Student: The target is an antitoxin from Gliamella, and the starting design is the first reference.
Target sequence: MNLSGQVKSITYLKNNTGEVMSKLAEDRQPLVITQNGEATAVLLEVSEYDRQMNTIAMLKRLVISGQQRQKGQSRSVDEVLDEILSKDNES
Starting design: SFSHEQKLEILAKFLMEKKGFSKKEVKKFVKLTKEVVASIEEVPVKDKNGNEVEVPDEGQLKKFLKLISIIMKNGITAEDIFKYVEEVKKQQ

The two are predicted to dock like this:
Amino acid sequence: MNLSGQVKSITYLKNNTGEVMSKLAEDRQPLVITQNGEATAVLLEVSEYDRQMNTIAMLKRLVISGQQRQKGQSRSVDEVLDEILSKDNES
Amino acid sequence: SFSHEQKLEILAKFLMEKKGFSKKEVKKFVKLTKEVVASIEEVPVKDKNGNEVEVPDEGQLKKFLKLISIIMKNGITAEDIFKYVEEVKKQQ
């Protein structure tokens, strides 16, 4: 059992549909559906899905910059982040 | 004004100050974000005859779910990030 997600079989969903849908609407947490022990679907309340897509789009804008064509720097995001996090403000 | 370094710094500061992330957690989160965003991009994969090849995307769903779980558990929202970005822009 993981800390951040719920995993239920499709049989569980079939047998507990109303409870699952009510909890999905209340908790707004993703529910992973398995068949034969494999994850095959994710259920997410629809407005929460919209919120998550908006959040990911914002994160993309901060992590992936398309505006670097003029700096001549080809450093990876990892290298830039390491530099930011390890700076001690030496100057 | 909107350098890549500045954007990453804003995100790192937001995560550490508002969400209690350690530097290590910030690195892992940014890496995960990169991987999820890259997996969303369409990659035209064709065989030598120009036919589209159906390539299974195993593990992409898992990374996507992991990112969403972290975002939801820590209350990370586009609105709060946007406010932080706007605040830094006012200083420019």
Every structure and every binding outcome here is computed, not measured. The first design carries E5D on helix 1, V37I on helix 2 and F82A on helix 4. How does it compare?

Tutor: Predicted affinity is essentially unchanged, so the reference stays as it is. Glu5 forms a salt bridge with the target's Lys87 and touches its Val80 and Ile84; Asp5 pairs with the target's Arg75 instead and keeps only Val80. Ile37 holds the target's Lys60 and adds Ile64, while Ala82 nearly loses the target's Met58. The small gains and losses may simply offset each other.

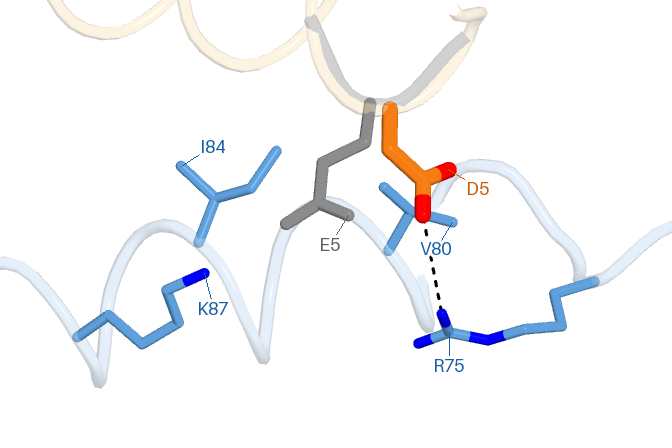
Close-up of E5D, with the old binder side chain in gray, the new one in orange, and the target's Arg75, Val80, Ile84 and Lys87 in blue. Each close-up shows one of several predicted models, with close polar atoms joined by dashes; a bond that most other predictions lack is treated as absent in the text.

Student: Next come E5M and E9Q on helix 1, K23L on helix 2 and K73L on helix 3. What happens to binding?

Tutor: Predicted binding is weaker, and none of these substitutions is kept. Met5 has no salt bridge with the target's Lys87 and only grazes Val80. Gln9 still touches the target's Ile84. Leu23 keeps the target's Leu85 but loses the hydrogen bond to its backbone, and Leu73 adds only slight contact with the target's Met1 and Asn2. Loss of charge and polarity at 5 and 23 is a likely factor, though the four changes come together.

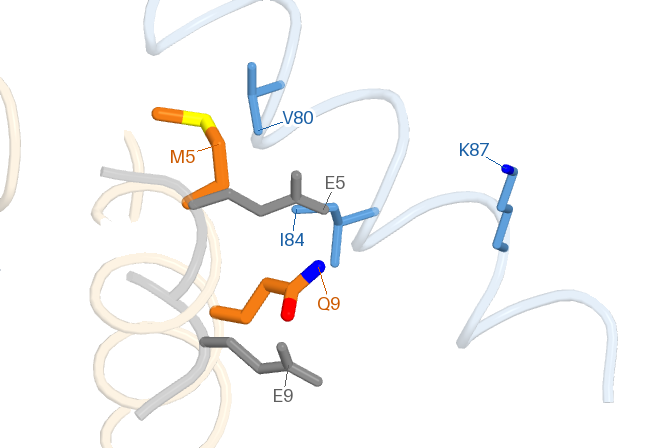
Close-up of E5M and E9Q in the binder, with the target's Val80, Ile84 and Lys87.

Student: What about K7R on helix 1, D57S in a loop and M72R on helix 3?

Tutor: Predicted binding is stronger, and this design becomes the reference. Met72 touches the target's Gln29, Pro30, Glu48 and Gln52. Arg72 keeps Gln29, forms a salt bridge with Glu48 and hydrogen-bonds to the backbone of the target's Asp27 and Arg28. Arg7 keeps the target's Leu62 and gains hydrogen bonds to the backbone of Arg61 and Ile64. Position 57 has no steady contact before or after. Positive charge beside Glu48 probably helps, but no variant separates 72 from 7.

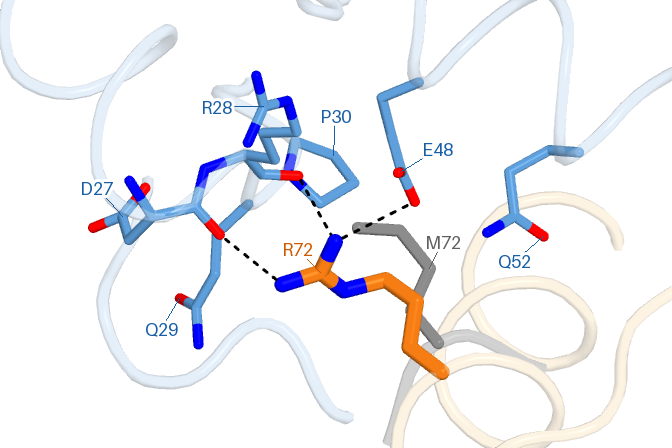
Close-up of M72R in the binder, with the target's Asp27, Arg28, Gln29, Pro30, Glu48 and Gln52.

Student: On that reference, consider L11M on helix 1, K23Q on helix 2, and L65N and I68F on helix 3.

Tutor: Predicted affinity is much lower, so the reference stands. Met11 gives up the target's Leu59, keeps Leu62 and adds Val63. Gln23 keeps its hydrogen bond to the backbone of the target's Leu85 but loses the one to Asn89. Phe68 keeps Gln52 and gains the target's Met53 and Ile56. Leu65 has slight contact with the target's Pro30, Val32 and Val42, and Asn65 retains only a trace at Val42. A polar side chain probably suits those valines poorly; the extra contacts at 68 don't rescue the design.

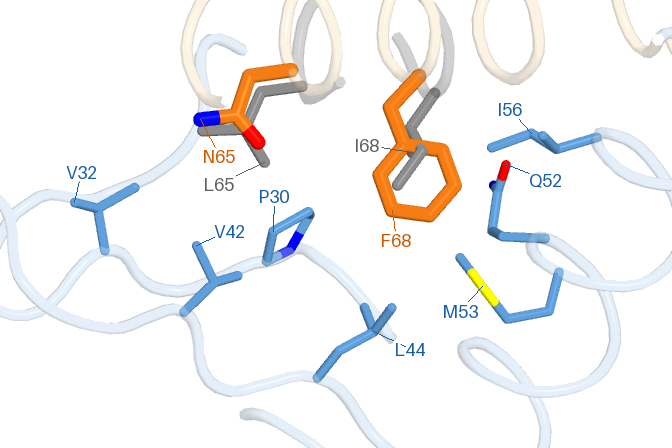
Close-up of I68F and L65N in the binder, with the target's Pro30, Val32, Val42, Leu44, Gln52, Met53 and Ile56.

Student: Now A12F and M16F on helix 1, T33F on helix 2 and R72S on helix 3, all at once?

Tutor: This design is much less likely to bind, by the model, and is set aside. The prediction doesn't settle on a binding arrangement, so the new contacts can't be read. In the reference, Ala12 lies lightly against the target's Leu81 and Leu85, Met16 touches Leu85, Thr33 touches Leu59 and Val63, and Arg72 pairs with Glu48. Three bulky aromatic rings may crowd this surface, but the changes aren't separated.

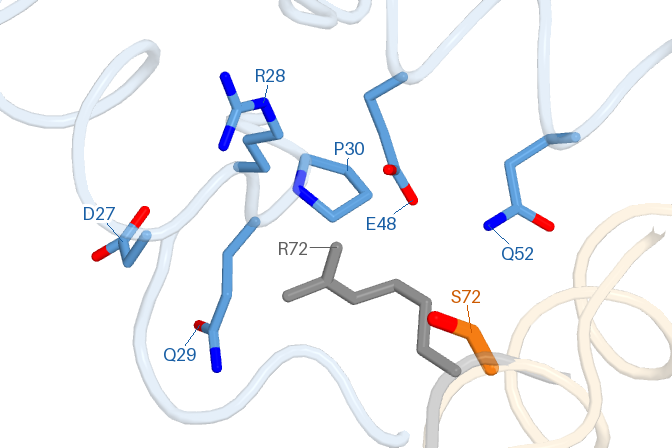
Close-up of R72S, with the variant laid onto the earlier design's pose, and the target's Asp27, Arg28, Gln29, Pro30, Glu48 and Gln52.

Student: What do E9Q on helix 1 and V26R, K27T and K34N on helix 2 do?

Tutor: Together they are expected to hurt binding badly, and the reference doesn't change. Again there is no dependable arrangement to inspect. In the reference, Glu9 touches the target's Ile84, Val26 touches Leu81 and Leu85, Lys27 touches the same two leucines and pairs with Asp82, and Lys34 lies against Val63 and Val77. One plausible problem is Arg26, which places a charge where valine meets two leucines.

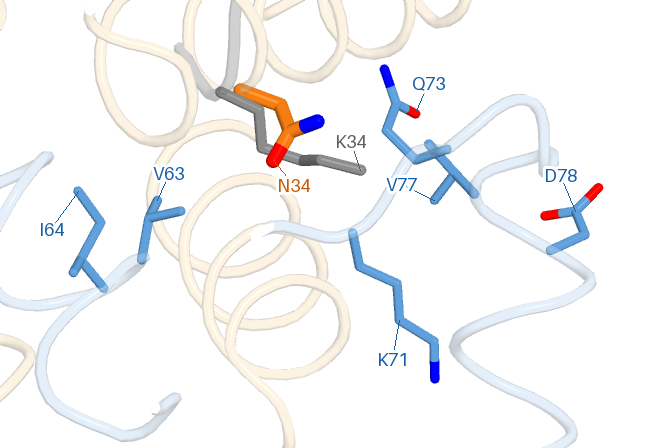
Close-up of K34N in the binder, with the target's Val63, Ile64, Lys71, Gln73, Val77 and Asp78.

Student: Then L61F and L67V on helix 3, with I81Y on helix 4?

Tutor: Predicted binding is much weaker, and the reference is retained. Leu61 touches the target's Val42; Phe61 shifts to Ala39, Thr40 and Ala41. Val67 has only slight contact with the target's Ile56, which Leu67 holds firmly. Tyr81 keeps Met58 but exchanges the target's Leu59 for Leu62. Arg7 also loses its hydrogen bonds to the backbone of the target's Arg61 and Ile64. These changes don't fully explain so large a drop, though the smaller valine at 67 may contribute.

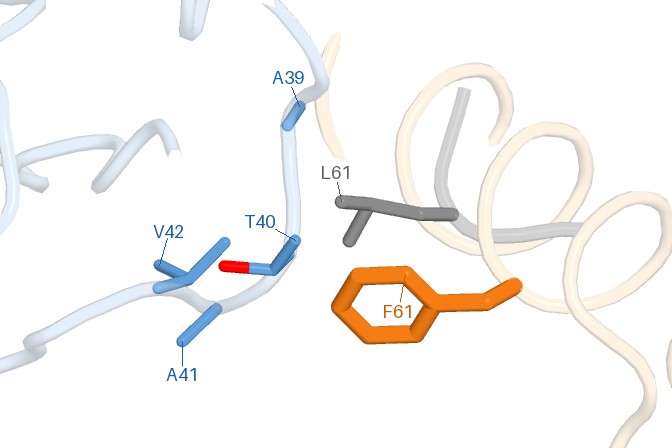
Close-up of L61F in the binder, with the target's Ala39, Thr40, Ala41 and Val42.

Student: How does K23R on helix 2 fare alongside K62F and F64N on helix 3?

Tutor: There is no real change in predicted affinity, so nothing is carried forward. Arg23 keeps the target's Leu85, including the hydrogen bond to its backbone, and the bond to Asn89, and adds contact with Asp88. Phe62 exchanges the target's Met1 for slight contact with Leu3 and Val7. Asn64 loses the target's Met53 and Ile56 altogether. Keeping a positive charge at 23 may help offset that loss.

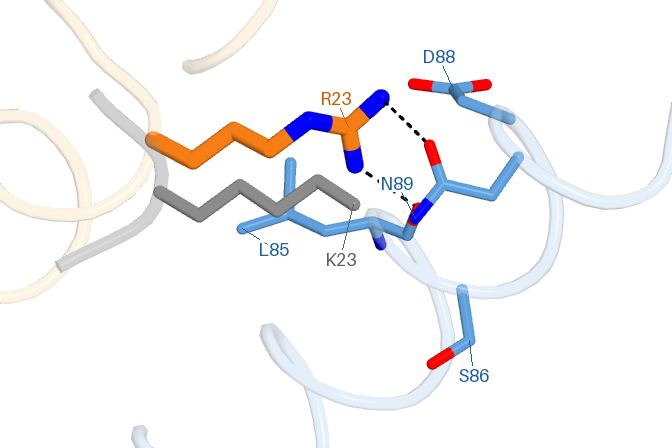
Close-up of K23R in the binder, with the target's Leu85, Ser86, Asp88 and Asn89.

Student: And H4N on helix 1, I40L on helix 2, I71Y on helix 3 and I76Q in a loop?

Tutor: The model makes this design far less likely to bind, and the reference holds. It gives no reliable arrangement for the variant. In the reference, His4 hydrogen-bonds to the backbone of the target's Val63 and touches Ser65, while Ile71 sits against Thr55 and Leu59. Ile40 and Ile76 have only slight contact, with the target's Ile56 and Thr55. The larger, more polar Tyr71 may fit poorly beside Leu59, but any of the four could contribute.

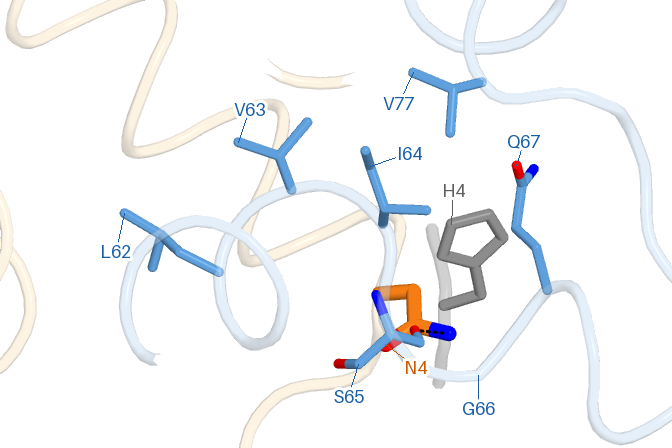
Close-up of H4N in the binder, with the target's Leu62, Val63, Ile64, Ser65, Gly66, Gln67 and Val77.

Student: Take M16R on helix 1, E41D on helix 2, and K63A and L65V on helix 3.

Tutor: Predicted affinity is higher, and all four substitutions enter the new reference. Met16 touches the target's Leu85, whereas Arg16 forms a salt bridge with Asp88. Asp41 preserves Glu41's salt bridge with the target's Lys60. Position 63 has no steady contact either way. Val65 makes firm contact with the target's Leu3, Val32 and Val42, where Leu65 made only slight contact. Opposite charges at 16 and Asp88 are a likely benefit, but the shares of 16 and 65 remain unknown.

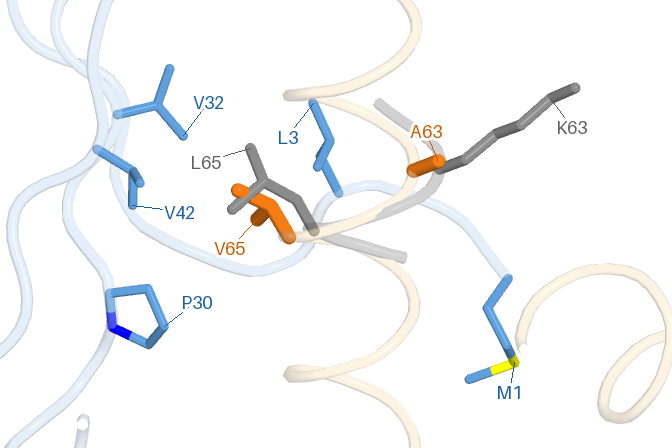
Close-up of L65V and K63A in the binder, with the target's Met1, Leu3, Pro30, Val32 and Val42.

Student: With that as the reference, what of V30M on helix 2, L61S on helix 3, T77D in a loop and F82M on helix 4?

Tutor: Predicted binding is much weaker, so the reference remains. Met30 keeps the target's Leu81 but loses Val63. Leu61 touches the target's Ala39, Thr40, Ala41 and Val42; Ser61 has no steady contact. Asp77 gains a salt bridge with the target's Arg51, and Met82 still touches Met58. Serine is probably too small and polar to replace leucine here, and the new salt bridge doesn't compensate.

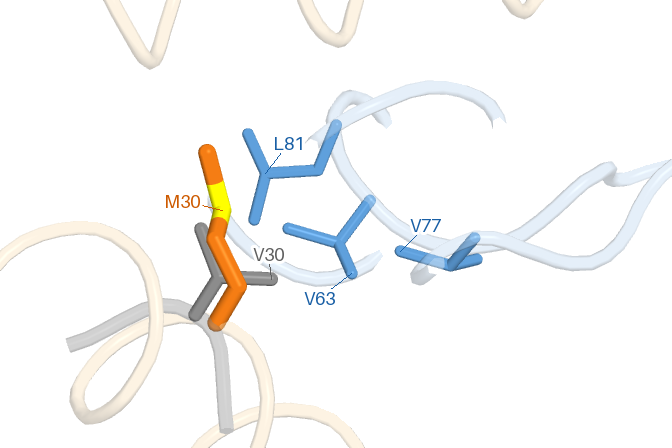
Close-up of V30M in the binder, with the target's Val63, Val77 and Leu81.

Student: What follows from R7E and L8E on helix 1, I70V on helix 3 and I81T on helix 4?

Tutor: They are expected to hurt binding severely, and none is adopted. The variant has no trustworthy arrangement, so only the old contacts are informative. Arg7 hydrogen-bonds to the backbone of the target's Arg61 and Ile64 and touches Leu62. Leu8 lies against Val63, Val77 and Val80, and Ile81 against Met58 and Leu59. Ile70 has no steady contact. A charged Glu8 among three target valines is a likely liability.

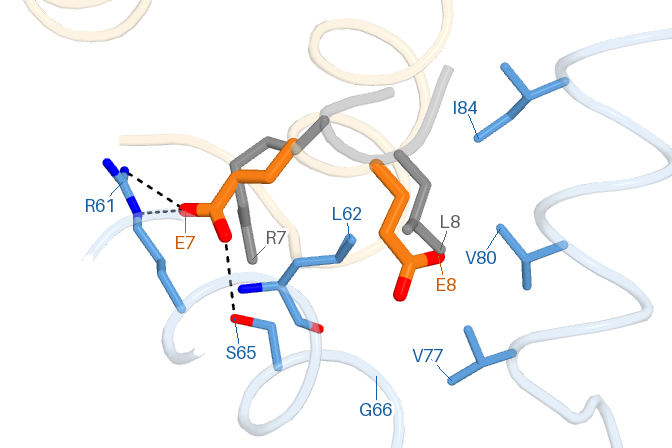
Close-up of L8E and R7E in the binder, with the target's Arg61, Leu62, Ser65, Gly66, Val77, Val80 and Ile84.

Student: V30L on helix 2 comes with E58Q, I71L and R72T on helix 3. What is the result?

Tutor: Predicted affinity is much lower, leaving the reference in place. Leu30 keeps the target's Leu81 but loses Val63. Gln58 hydrogen-bonds to the backbone of the target's Ala39, and Leu71 adds Gln52 to Thr55 and Leu59. Thr72 hydrogen-bonds to the target's Glu48 and Gln52 but has neither the salt bridge with Glu48 nor the bond to Asp27's backbone. Losing arginine's charge probably costs something, though the design doesn't isolate it.

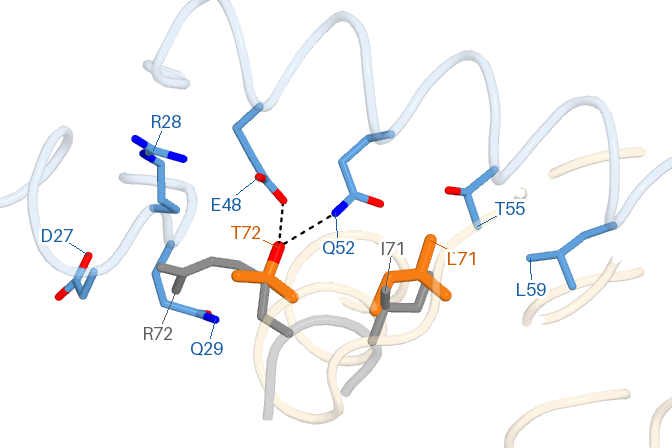
Close-up of R72T and I71L in the binder, with the target's Asp27, Arg28, Gln29, Glu48, Gln52, Thr55 and Leu59.

Student: Would R7I on helix 1, I40M on helix 2, and E58P and R72K on helix 3 behave differently?

Tutor: This design is less likely to bind than the reference, by the model, and isn't carried forward. Ile7 keeps the target's Leu62 but loses both hydrogen bonds to the backbone. Met40 gains firm contact with the target's Ile56, while Pro58 almost leaves Ala39. Lys72 touches the target's Arg28 but loses the salt bridge with Glu48 and the bond to Asp27's backbone. Positive charge alone may therefore not replace arginine at 72.

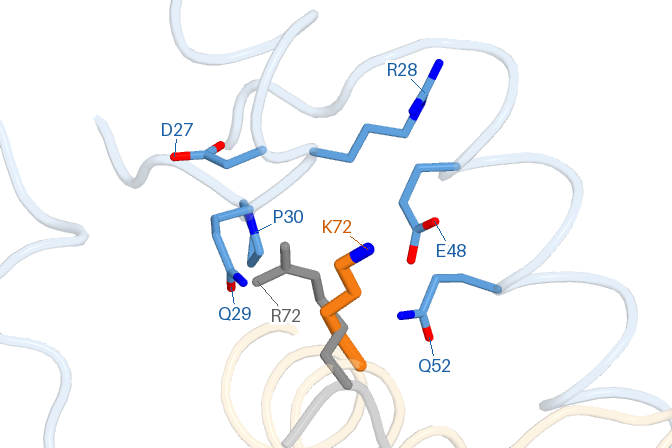
Close-up of R72K in the binder, with the target's Asp27, Arg28, Gln29, Pro30, Glu48 and Gln52.

Student: Consider H4Y on helix 1, R72S and K73L on helix 3, and V85N on helix 4.

Tutor: Predicted binding is much weaker, and the reference survives. Tyr4 keeps its hydrogen bond to the backbone of the target's Val63 and its contact with Ser65, and also touches Val63, Ile64, Gln67 and Val77. Ser72, however, has only faint contact with the target's Arg28, Gln29, Glu48 and Gln52. Leu73 grazes Met1 and Gln29, and Asn85 loses a slight contact with the target's Leu62. The missing charge at 72 may outweigh the gains at 4.

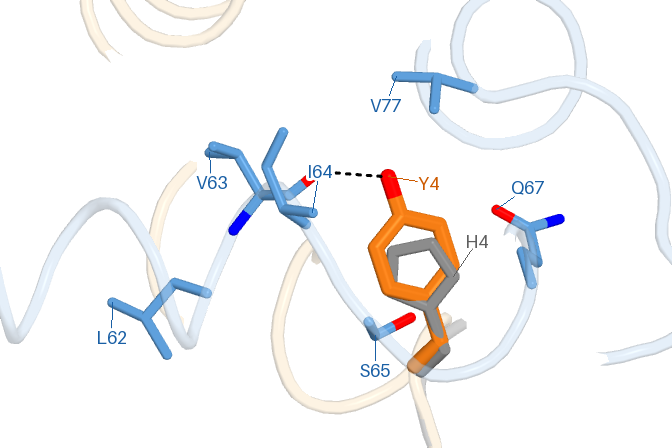
Close-up of H4Y in the binder, with the target's Leu62, Val63, Ile64, Ser65, Gln67 and Val77.

Student: What about D41L on helix 2, L61M and I68L on helix 3, and A78E on helix 4?

Tutor: Predicted affinity is lower, so these substitutions are dropped. Leu41 touches the target's Ile56 but cannot keep Asp41's salt bridge with Lys60. Met61 loses Ala39, Thr40 and Ala41 and only brushes the target's Val42. Leu68 keeps Pro30 and Gln52 and adds Leu44. Glu78 keeps Asn54 and the backbone hydrogen bond to the target's Thr55, and adds Met58. The lost charge pair at 41 is a reasonable suspect, not a proven cause.

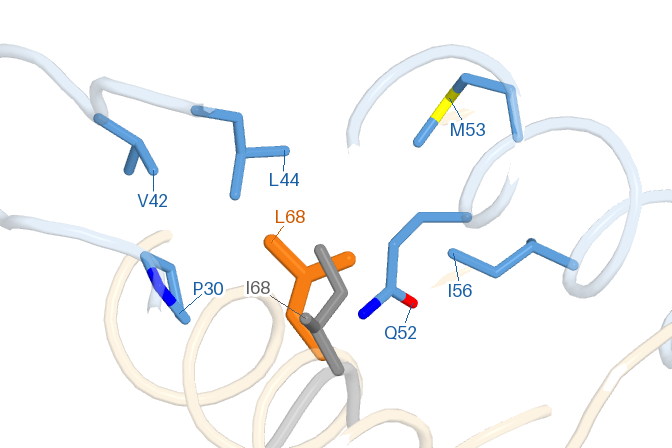
Close-up of I68L in the binder, with the target's Pro30, Val42, Leu44, Gln52, Met53 and Ile56.

Student: And E58D and F64M on helix 3, with F82K and V85I on helix 4?

Tutor: Predicted binding is weaker, and the reference is unchanged. Asp58 hydrogen-bonds to the backbone of the target's Ala39 and touches Glu38. Phe64 touches the target's Val42, Leu44, Met53 and Ile56; Met64 has no steady contact. Lys82 keeps little of Phe82's contact with Met58, and Ile85 has only slight contact with the target's Met58 and Leu62. Exchanging a nonpolar ring for a charge at 82 may hurt, but the loss at 64 is another candidate.

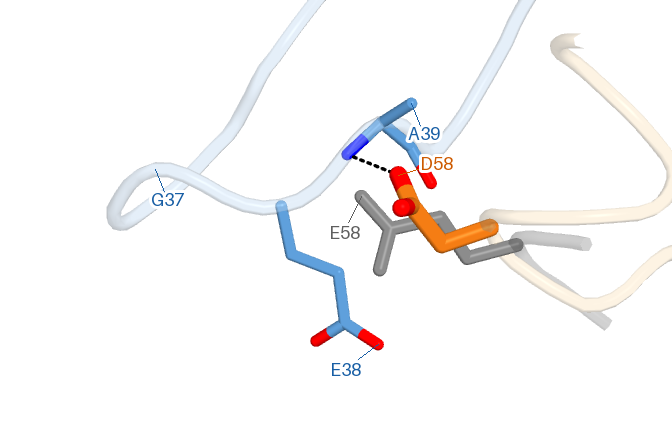
Close-up of E58D in the binder, with the target's Gly37, Glu38 and Ala39.

Student: How does the model treat T33I on helix 2 with K62L, K66T and S69N on helix 3?

Tutor: Predicted binding is stronger, and this design is the new reference. Ile33 touches the target's Leu59 and Val63, as Thr33 does. Leu62 makes firm contact with the target's Val32, where Lys62 only brushes Leu3. Thr66 settles against Met1, and Asn69 gains a hydrogen bond to the target's Gln6. More nonpolar surface at 33 and 62 probably suits these neighbors, though the benefit can't be divided among the four.

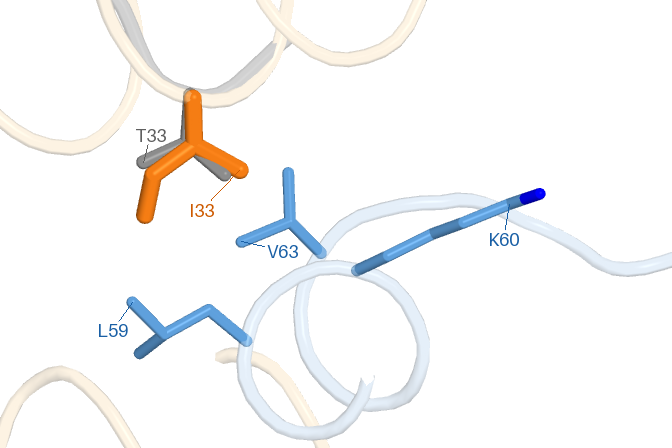
Close-up of T33I in the binder, with the target's Leu59, Lys60 and Val63.

Student: On this reference, what do E9L on helix 1 and V65Y, N69Q and R72N on helix 3 do?

Tutor: Together they are expected to hurt, and the reference stays. Leu9 still touches the target's Ile84. Tyr65 keeps Val32 and gains Leu3, Gln6 and Pro30, but loses the target's Val42. Gln69 exchanges its hydrogen bond with Gln6 for contact with Pro30. Asn72 hydrogen-bonds to the target's Arg51 and Gln52, yet loses the salt bridge with Glu48 and the bonds to the backbone of Asp27 and Arg28. Neutral Asn72 is a likely weakness, but not an isolated one.

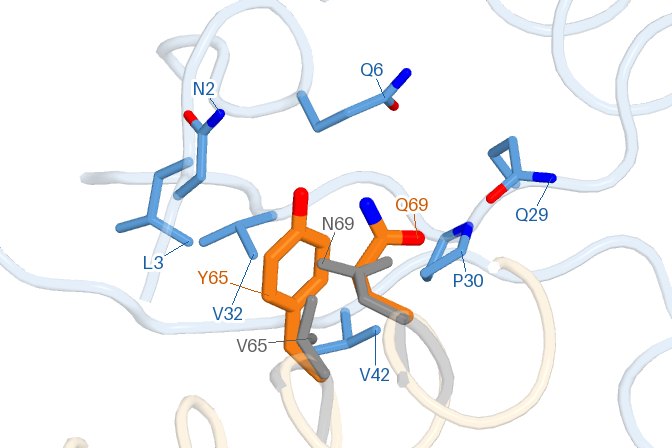
Close-up of V65Y and N69Q in the binder, with the target's Asn2, Leu3, Gln6, Gln29, Pro30, Val32 and Val42.

Student: Which design finishes as the best, and how does it compare with the start?

Tutor: It is the reference built by K7R, D57S and M72R, then M16R, E41D, K63A and L65V, then T33I, K62L, K66T and S69N. Its predicted binding is much stronger than the starting design's.
Final design: SFSHEQRLEILAKFLREKKGFSKKEVKKFVKLIKEVVASIDEVPVKDKNGNEVEVPSEGQLLAFVTLINIIRKNGITAEDIFKYVEEVKKQQ

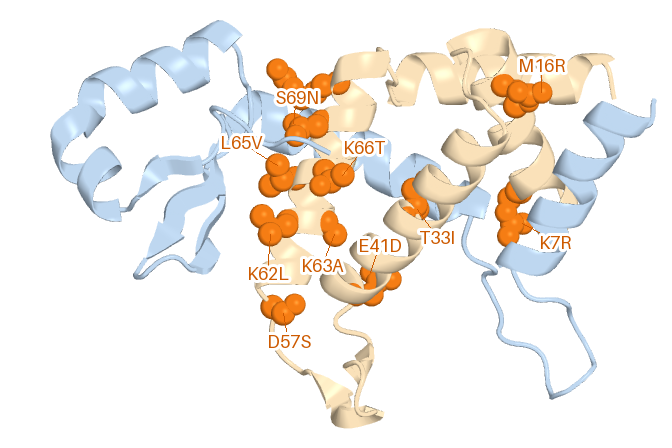
The whole final complex, with the target in pale blue, the binder in pale orange, and side chains that differ from the start as orange spheres.

Student: What, then, does this target want from a binder?

Tutor: The predictions favor a nonpolar core bordered by matched charges. On helices 1 and 2, Leu8, Leu11, Val26, Val30 and Ile33 face target residues such as Leu59, Leu62, Val63, Val77 and Leu81. On helix 3, Leu61, Leu62 and Val65 meet the strands around Val32 and Thr40 to Val42, while Leu67, Ile68 and Ile71 cover the target's Gln52, Thr55, Ile56 and Leu59. Ile81 adds Met58.

Around that core, the predictions favor positive side chains facing the target's acids: Arg16 at Asp88, Lys27 at Asp82, Lys34 at Asp78 and Arg72 at Glu48. Asp41 answers the target's Lys60. Arg72 has the most consistent support: designs with serine, threonine, lysine or asparagine there all fare worse, though always with other changes. His4 and Arg7 add hydrogen bonds to the target's backbone.

What to avoid is charge or polarity in the core, as in the designs with L8E, V26R or L65N, and bulky rings at 12, 16 and 33. Similar size is no guarantee either: designs with methionine or leucine at 30 lose the target's Val63 and fare much worse. Some positions look more forgiving. F82A and F64N each occur in a design with no real change, as does K23R, which keeps the charge. Since every design combines several substitutions, these are leanings for whole sets, not measured effects of single residues.